A glutamate, the second of a pair in an acidic loop, sat at the heart of the site on the target, a DUF2190 domain-containing protein. The binder was an antibody Fv, with its heavy chain (HC) and light chain (LC) each numbered sequentially. Nothing here was made or assayed; all structures and binding effects were computed.

Target sequence: MSVSYEGIGQWAATFACGGVREGQVVKVSANGTVSGCEEGDRFCGMALAVSRDGTACTVALGGMVTAAYSGGTEPAAGWINLAADGNGGVAVVSAGGRSCLAVDVDSAARTVTFVL

Starting Fv: VH: QVQLVQSGAEVKKPGSSVKVSCKASGGSIDNLRISWVRQAPGQGLEWMGWIKVDNGTLNYAQKFQGRVIITADESSNTAYMELNSLKSEDTAVYYCAKDSHVPDYSYPGGNVRFFDIWGQGTMVTVSS VL: DIVLTQTPLSLPVSLGDQASISCRSSQSVLEIFNKNQLHWYLQKPGQSPKLLIYKVSNRFSGVPDRFSGSGSGTDFTLKISRVEAEDLGVYFCSQKQNPSSVTFGAGTKLELK

Backbone model:
């Protein structure tokens, strides 16, 4: 039996943006505006959809999301510290970032599902 | 133009700790990412960890996890590296470096990171 | 962890010679952050390291055009077309491993015969 996390309790809002692609973690960079993260940034959420002209995006701000992860430290289920990895995904850090509840780790796909 | 100035040489006994400072001038440390790198005499360079000062995010090299503490004090414009439980093999020059980036236009949000400004180094000698 | 192997460890030269230094990575890094994030540093005697080349082939500001970098995958090369006295010292390659860790080669000492 597989568990679907899609659509469970997500809170989303629309922001102005530039250079953001679907599935990447983002940060608030100005009033009403998000941008991509550099490595080590504390992200506010994940871009779910980007407008055709690239100037607006829907961002998950709460709920469960699945992000690509990178780095030498494998995420573990449970409470972990995640920061942006600078390429749209996340990485485990020693301190700082966001304390996130990881609920599923797929080592083959290198994805982690966690609560925002 | 930022410059990084480090504290002076130290001689320590095994089992003790050392705390090396790295003061920024010509700019605020708040918007910097500072890495620490060491070099044993006659040896190569070994990365120890970084701190992103603006949000306090840290990452330590696995070899130093549990022994190294990297901090920054915004009021004194200074980053610090503390290494505990010193051993003779920790004898080295310890550098702080500005961890900087340029855009990598091959992909959205891409960055290439390197160390463009280095402190002068701090010799730490561990001997009984 | 990625291991960077530099050859040779010592390279004796005469002034005016062409010099070639190799850096081999233990893994072909296909991770987006490690892709071609190979850099070269020079450490002159008694000084801190200084950045020469970033992202395989880009000269950092103020670096003379006699320095060139090349390579891809696991094999990378730094060339000096005509060695000058100020070029003597130890050359390190480095590779950024995502996230945020950095590996250095053991160094190549460029020295006079």
């Amino acid at each position: 039996m597989s568990v679907s996390y899609e659509g469970i309790g997500q809170w989303a809002a629309t922001f102005a943006c530039g250079g953001v692609r679907e599935g990447q973690v983002v940060k608030v960079s100005a009033n009403g505006t998000v941008s991509g993260c550099e490595e080590g940034d504390r992200f506010c959420g994940m871009a779910l959809a980007v407008s055709r002209d690239g100037t607006a995006c829907t961002v998950a701000l709460g709920g469960m999301v699945t992000a690509a992860y990178s780095g030498g430290t494998e995420p573990a289920a449970g409470w972990i510290n995640l920061a942006a990895d600078g390429n749209g995904g996340v990485a485990v850090v020693s301190a700082g970032g966001r304390s996130c509840l990881a609920v599923d780790v797929d080592s083959a796909a290198r994805t982690v599902t966690f609560v925002l | 133009q930022v410059q990084l100035v480090q504290s002076g040489a130290e001689v320590k006994k095994p089992g003790s700790s050392v705390k090396v400072s790295c003061k920024a001038s010509g700019g605020s440390i708040d918007n910097l990412r500072i890495s620490w790198v060491r070099q044993a005499p006659g040896q190569g360079l070994e990365w120890m960890g970084w701190i992103k000062v603006d949000n306090g995010t840290l990452n330590y090299a696995q070899k130093f996890q549990g022994r190294v503490i990297i901090t920054a004090d915004e009021s004194s414009n200074t980053a610090y590296m503390e290494l505990n439980s010193l051993k003779s093999e920790d004898t080295a020059v310890y550098y702080c470096a500005k961890d900087s980036h340029v855009p990598d236009y091959s992909y959205p949000g891409g960055n290439v990171r390197f160390f463009d400004i280095w402190g002068q180094g701090t010799m730490v000698t561990v001997s009984s | 962890d990625i291991v960077l192997t530099q050859t040779p460890l010592s390279l004796p030269v005469s002034l005016g010679d062409q010099a070639s230094i190799s850096c081999r990575s233990s893994q072909s890094v296909l991770e987006i952050f490690n892709k071609n994030q190979l850099h070269w540093y020079l450490q002159k005697p008694g000084q801190s390291p200084k950045l020469l080349i970033y992202k395989v082939s880009n000269r950092f500001s103020g670096v003379p055009d006699r320095f060139s970098g090349s390579g891809s995958g696991t094999d990378f090369t730094l060339k000096i077309s005509r060695v000058e006295a100020e070029d003597l010292g130890v050359y390190f390659c480095s590779q950024k491993q995502n996230p945020s860790s950095v590996t250095f080669g053991a160094g190549t000492k460029l020295e006079l015969k």

That glutamate, target E39, began in salt bridges with HC R33 and LC K96. HC CDR-H2 lay along target G40 to R42 and V93 to G97, while CDR-H3 and CDR-L1 met target N87. Each mutant was built on, and compared with, the best design so far, called the parent.

For this binder, HC G110R was predicted to be binding-neutral. Neither glycine nor arginine at this CDR-H3 position held a steady target contact, although LC F33 picked up packing on target S70. The parent stayed.

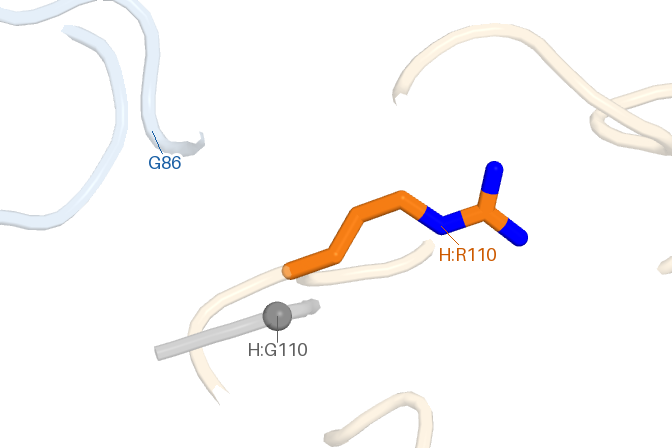
HC G110R near target G86, with the old side chain gray, the new one orange and target residues blue. In every panel, a dashed line is a polar contact in that particular model; only those that persist from model to model count as bonds in the text.

HC R33K had a likely positive binding outlook. In CDR-H1, lysine kept the salt bridge to target E39 but gave up arginine's hydrogen bond to its backbone. HC W50 gained packing on target G40 and V93, and HC T57 on target G96, so the smaller cation may have let CDR-H2 settle closer. This mutant became the parent.

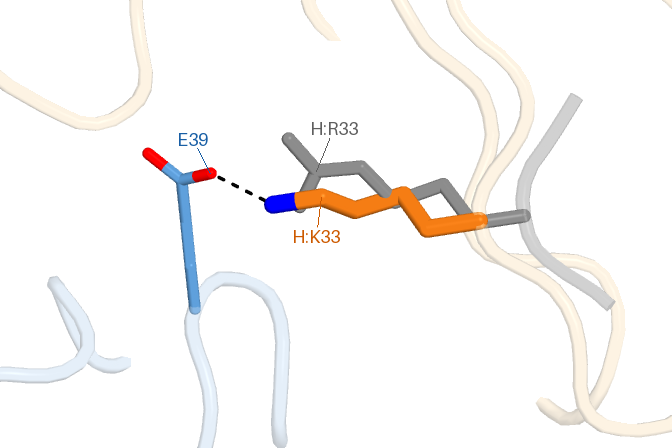
HC R33K beside target E39.

Checked in silico, HC V53I, H101F and P108H with LC N98S looked like a downgrade. The serine, in CDR-L3, added hydrogen bonds to target E39, G71 and D85. HC F101 lay against target E38 as histidine had, and HC position 53 stayed out of contact. However, HC H108 lost proline's backbone hydrogen bond to target R21, and HC N111 lost its backbone pairing with target G86. A disturbed CDR-H3 may have outweighed the serine's gains.

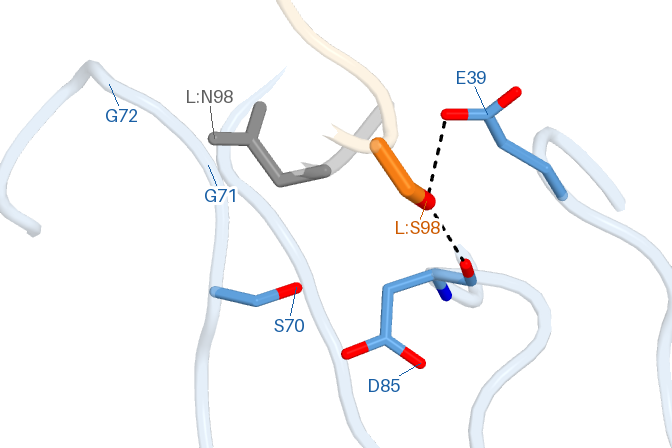
LC N98S with target E39, S70, G71, G72 and D85.

With HC T57K, N111Q and R113P plus LC F33L, the modelled hold on the target was far looser. No reliable pose emerged, so the new contacts were unknown. In the parent, HC T57 had hydrogen-bonded to the backbone of target G40 and G97, HC R113 had paired with target E39, and HC N111 and LC F33 had held the target loop around N87. No single mutation could be blamed.

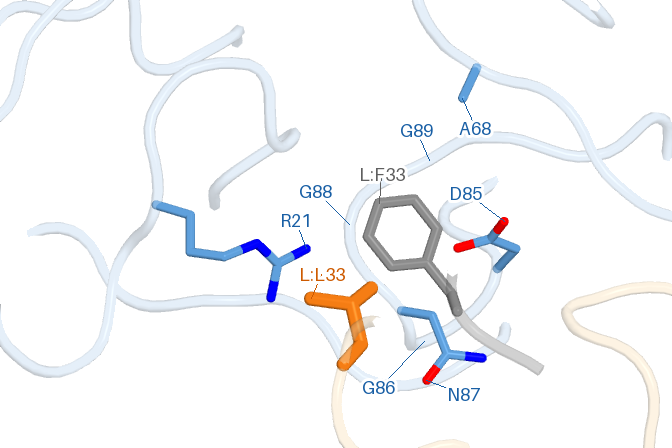
LC F33L, overlaid on the parent's pose, near target R21 and D85 to G89.

With HC T57W, L58V, P108A and N111Q, the binder likely ranked far below the parent. Again the pose was uncertain. Tryptophan may have been too bulky for threonine's place between target G40 and G97, but N111Q was also shared with the previous mutant and remained just as suspect.

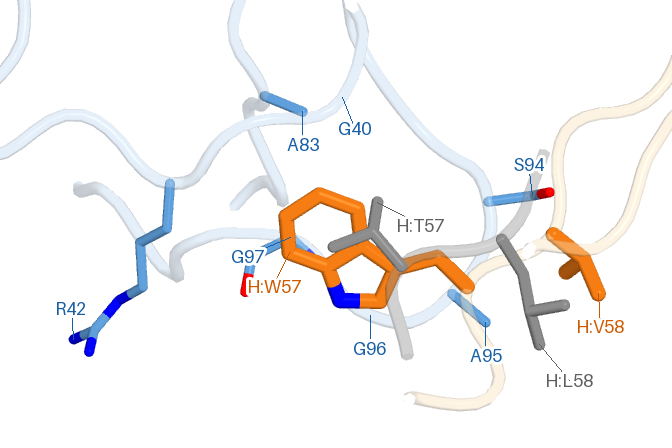
HC T57W and L58V near target G40, R42 and S94 to G97.

For this binder, HC N55I and P108R with LC K96M and N98P were predicted to hinder binding. HC I55 rested on target D41, without asparagine's hydrogen bonds to target G40 and R42. HC R108 only grazed target R21, a like charge. LC M96 lost lysine's marginal contacts, and LC P98 packed on target S70 instead of G71. HC T57 also let go of target G97. Trading polar contacts for nonpolar ones probably suited these loops poorly.

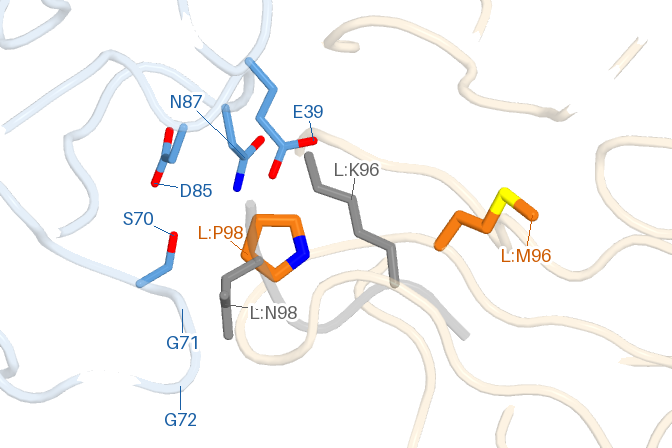
LC N98P and K96M with target E39, S70 to G72, D85 and N87.

HC K52H and R113N with LC E31Q and F33N had a likely neutral binding outlook. Gone were the salt bridges from HC K52 to target E38 and D41, HC R113 to target E39, and LC E31 to target R110. LC position 33 also left target N87. The contacts did not explain why so much loss was tolerated, and the parent stayed.

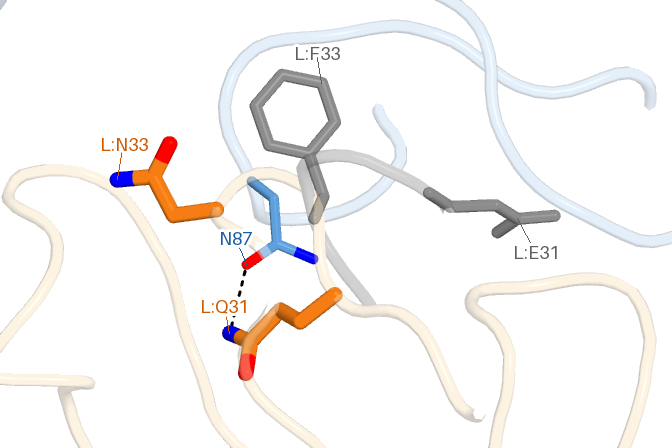
LC F33N and E31Q near target N87, with the parent overlaid on the mutant's pose.

Checked in silico, HC W50M and L58M with LC F33Y and Q37D looked like a large downgrade. HC M58 kept leucine's contacts with target S94 and A95. HC M50, however, merely brushed target E39, where tryptophan had covered E39, G40 and V93. LC Y33 hardly reached target N87, and LC D37 made no steady contact. Losing the broad indole was a plausible cause, since an exposed glycine offers a flat surface for a ring.

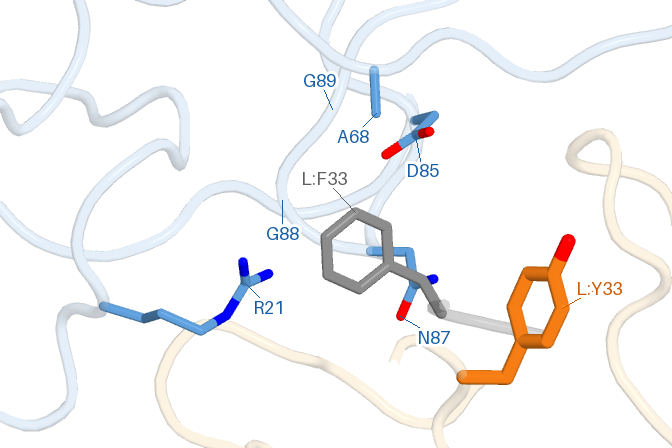
LC F33Y near target R21, A68, D85 and N87 to G89.

With HC L58A and G110R plus LC F33Y and N98D, the modelled hold was tighter. HC A58 shed leucine's packing but kept the backbone hydrogen bonds to target S94 and A95, which need no large side chain. HC R110 now hydrogen-bonded to and packed on target N87, while LC Y33 had no steady contact and HC N111 released target G86. LC D98 added a hydrogen bond to the backbone of target G71. G110R alone had been neutral on the starting design, so any benefit from it seemed to depend on context. All four mutations entered the parent.

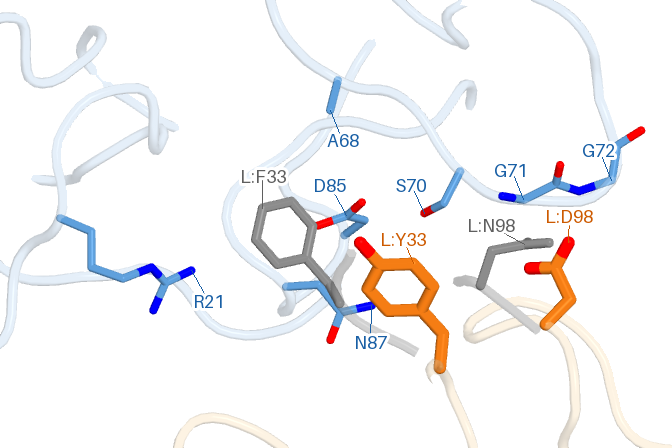
LC N98D and F33Y with target R21, S70 to G72, D85 and N87.

With HC W50A and LC D98L, the binder likely ranked far below the parent. Alanine lost the packing on target E39 and G40, and leucine could not replace aspartate's hydrogen bond to target G71. HC N59 also lost a hydrogen bond to target S94. This second steep fall without HC W50 strengthened the case for its ring, though neither mutant isolated it.

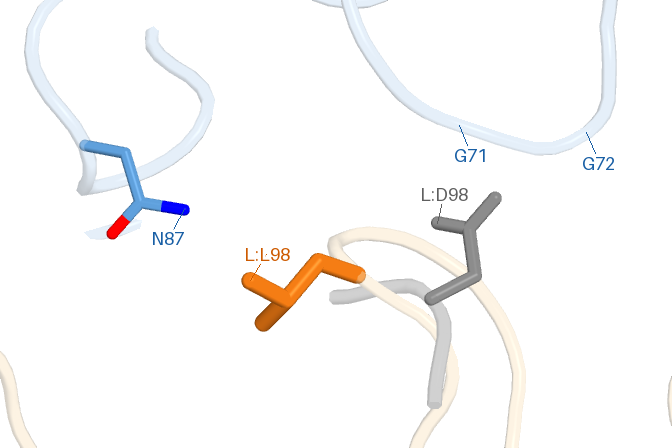
LC D98L near target G71, G72 and N87.

For this binder, HC N55S, H101F and V112I with LC D98T were predicted to hinder binding. HC S55 kept the hydrogen bond to target G40 and added one to R42. HC F101 lost histidine's faint contact with target E38, and HC position 112 stayed clear. LC T98 left target G71 for E39, and HC D54 came close to target D41. The lost G71 contact and that pairing of acids may both have cost something.

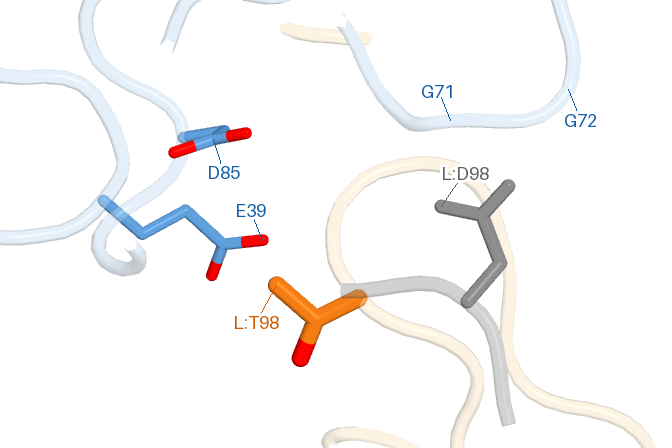
LC D98T with target E39, G71, G72 and D85.

HC K52H and R113K had a likely neutral binding outlook. Histidine stayed on target G40 and replaced the salt bridge to D41 with a hydrogen bond. HC K113 gained a salt bridge to target E39, but LC K96 lost its own, and HC K33 moved its bridge to target E38. The charge pairs seemed to have been reshuffled without net gain, and the parent stayed.

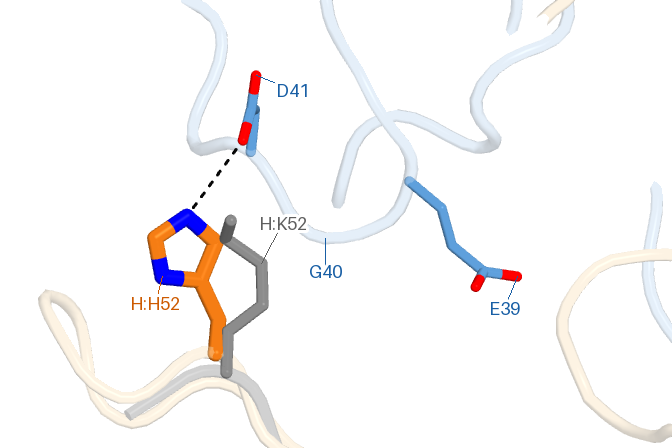
HC K52H with target E39, G40 and D41.

Checked in silico, LC V29L looked like a wash. Neither side chain at this CDR-L1 position held a steady target contact. Shifts elsewhere, including a hydrogen bond from HC R113 to the backbone of target D85, brought no advantage, and the mutation was dropped.

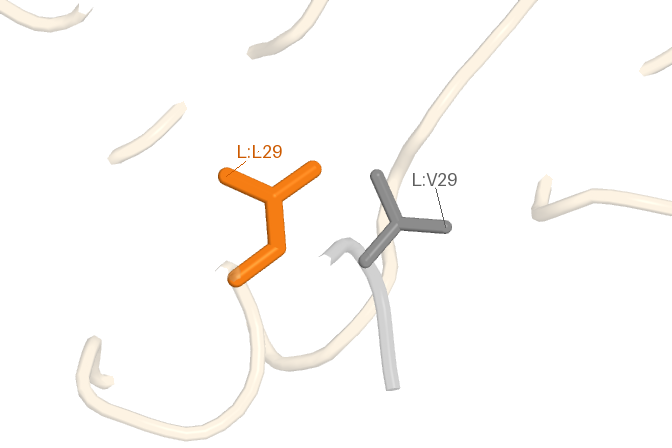
LC V29L, with no target residue close enough to draw.

With HC R113Y and LC D98N, the modelled hold was tighter. Arginine had only packed on target E39 in this parent; tyrosine did so too and hydrogen-bonded to its backbone. LC N98, the starting residue restored, stayed against target G71 without aspartate's hydrogen bond. HC W50 gained a hydrogen bond to target E39, HC K52 a salt bridge to E38, and HC N59 packing on V93. With lysines already nearby, E39 may have been better served by a polar ring, though the reversion could also have contributed. Both mutations were carried forward.

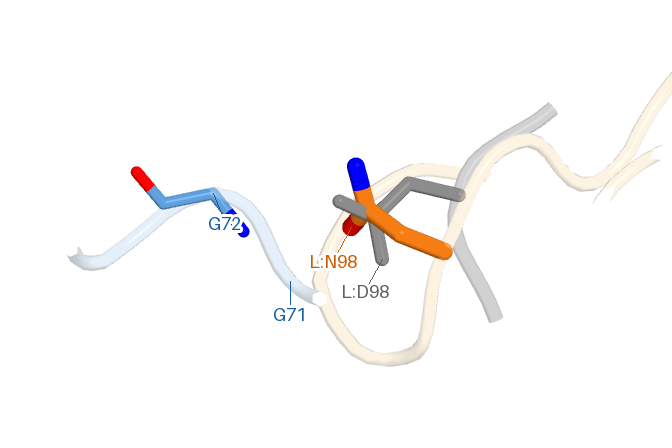
LC D98N beside target G71 and G72.

With LC N58E, the binder likely ranked alongside the parent. This CDR-L2 position had no steady target contact before or after. LC I32 gained packing on target S70 and N87 to no evident benefit, and the parent stayed.

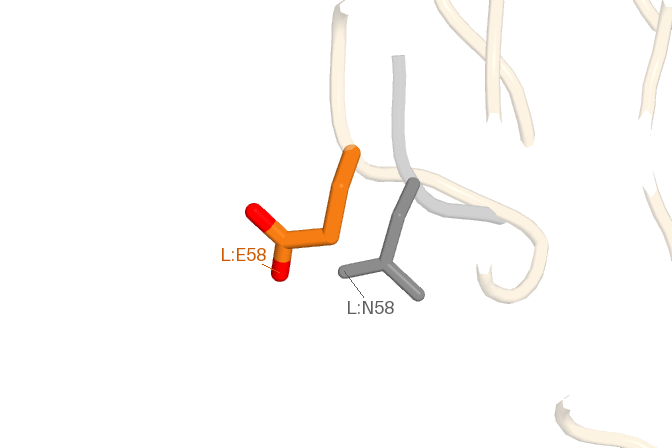
LC N58E, with no target residue within drawing range.

The best design overall carried HC R33K, L58A, G110R and R113Y with LC F33Y. It had a confidently modelled interface and was predicted to bind far better than the start.

Final Fv: VH: QVQLVQSGAEVKKPGSSVKVSCKASGGSIDNLKISWVRQAPGQGLEWMGWIKVDNGTANYAQKFQGRVIITADESSNTAYMELNSLKSEDTAVYYCAKDSHVPDYSYPGRNVYFFDIWGQGTMVTVSS VL: DIVLTQTPLSLPVSLGDQASISCRSSQSVLEIYNKNQLHWYLQKPGQSPKLLIYKVSNRFSGVPDRFSGSGSGTDFTLKISRVEAEDLGVYFCSQKQNPSSVTFGAGTKLELK

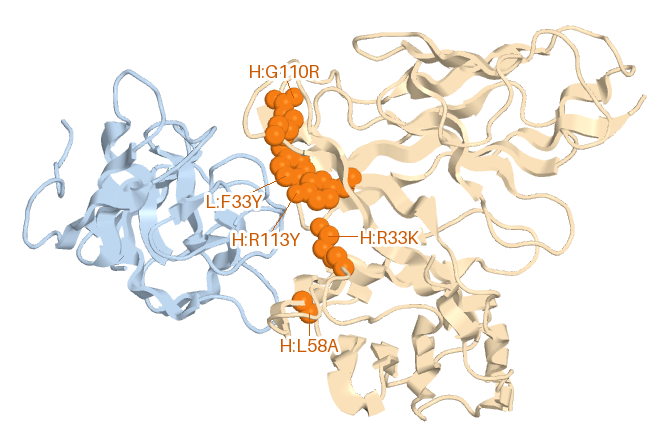
The final complex, with the target pale blue, the binder pale orange and side chains that differ from the start as orange spheres.

The predictions favored surrounding target E39 with both charge and rings: lysines at HC 33 and LC 96, tryptophan at HC 50, and tyrosines at HC 113 and LC 33, the last reaching E39 in the final model. HC K52 paired with target E38 and D41, though histidine was tolerated. Along target V93 to G97, the favored arrangement was a small polar HC T57, backbone pairing from HC 58, where alanine sufficed, and hydrogen bonds to S94 from HC N59, Y60 and Q65. HC R110 suited target N87, and asparagine or aspartate at LC 98 suited target G71.

The changes to avoid, all seen only in combination, were shrinking HC W50, enlarging HC T57 or N111, replacing HC P108, placing phenylalanine at HC 101, and putting nonpolar residues at HC 55 or LC 98. Single mutations at positions out of contact with the target brought no predicted gain.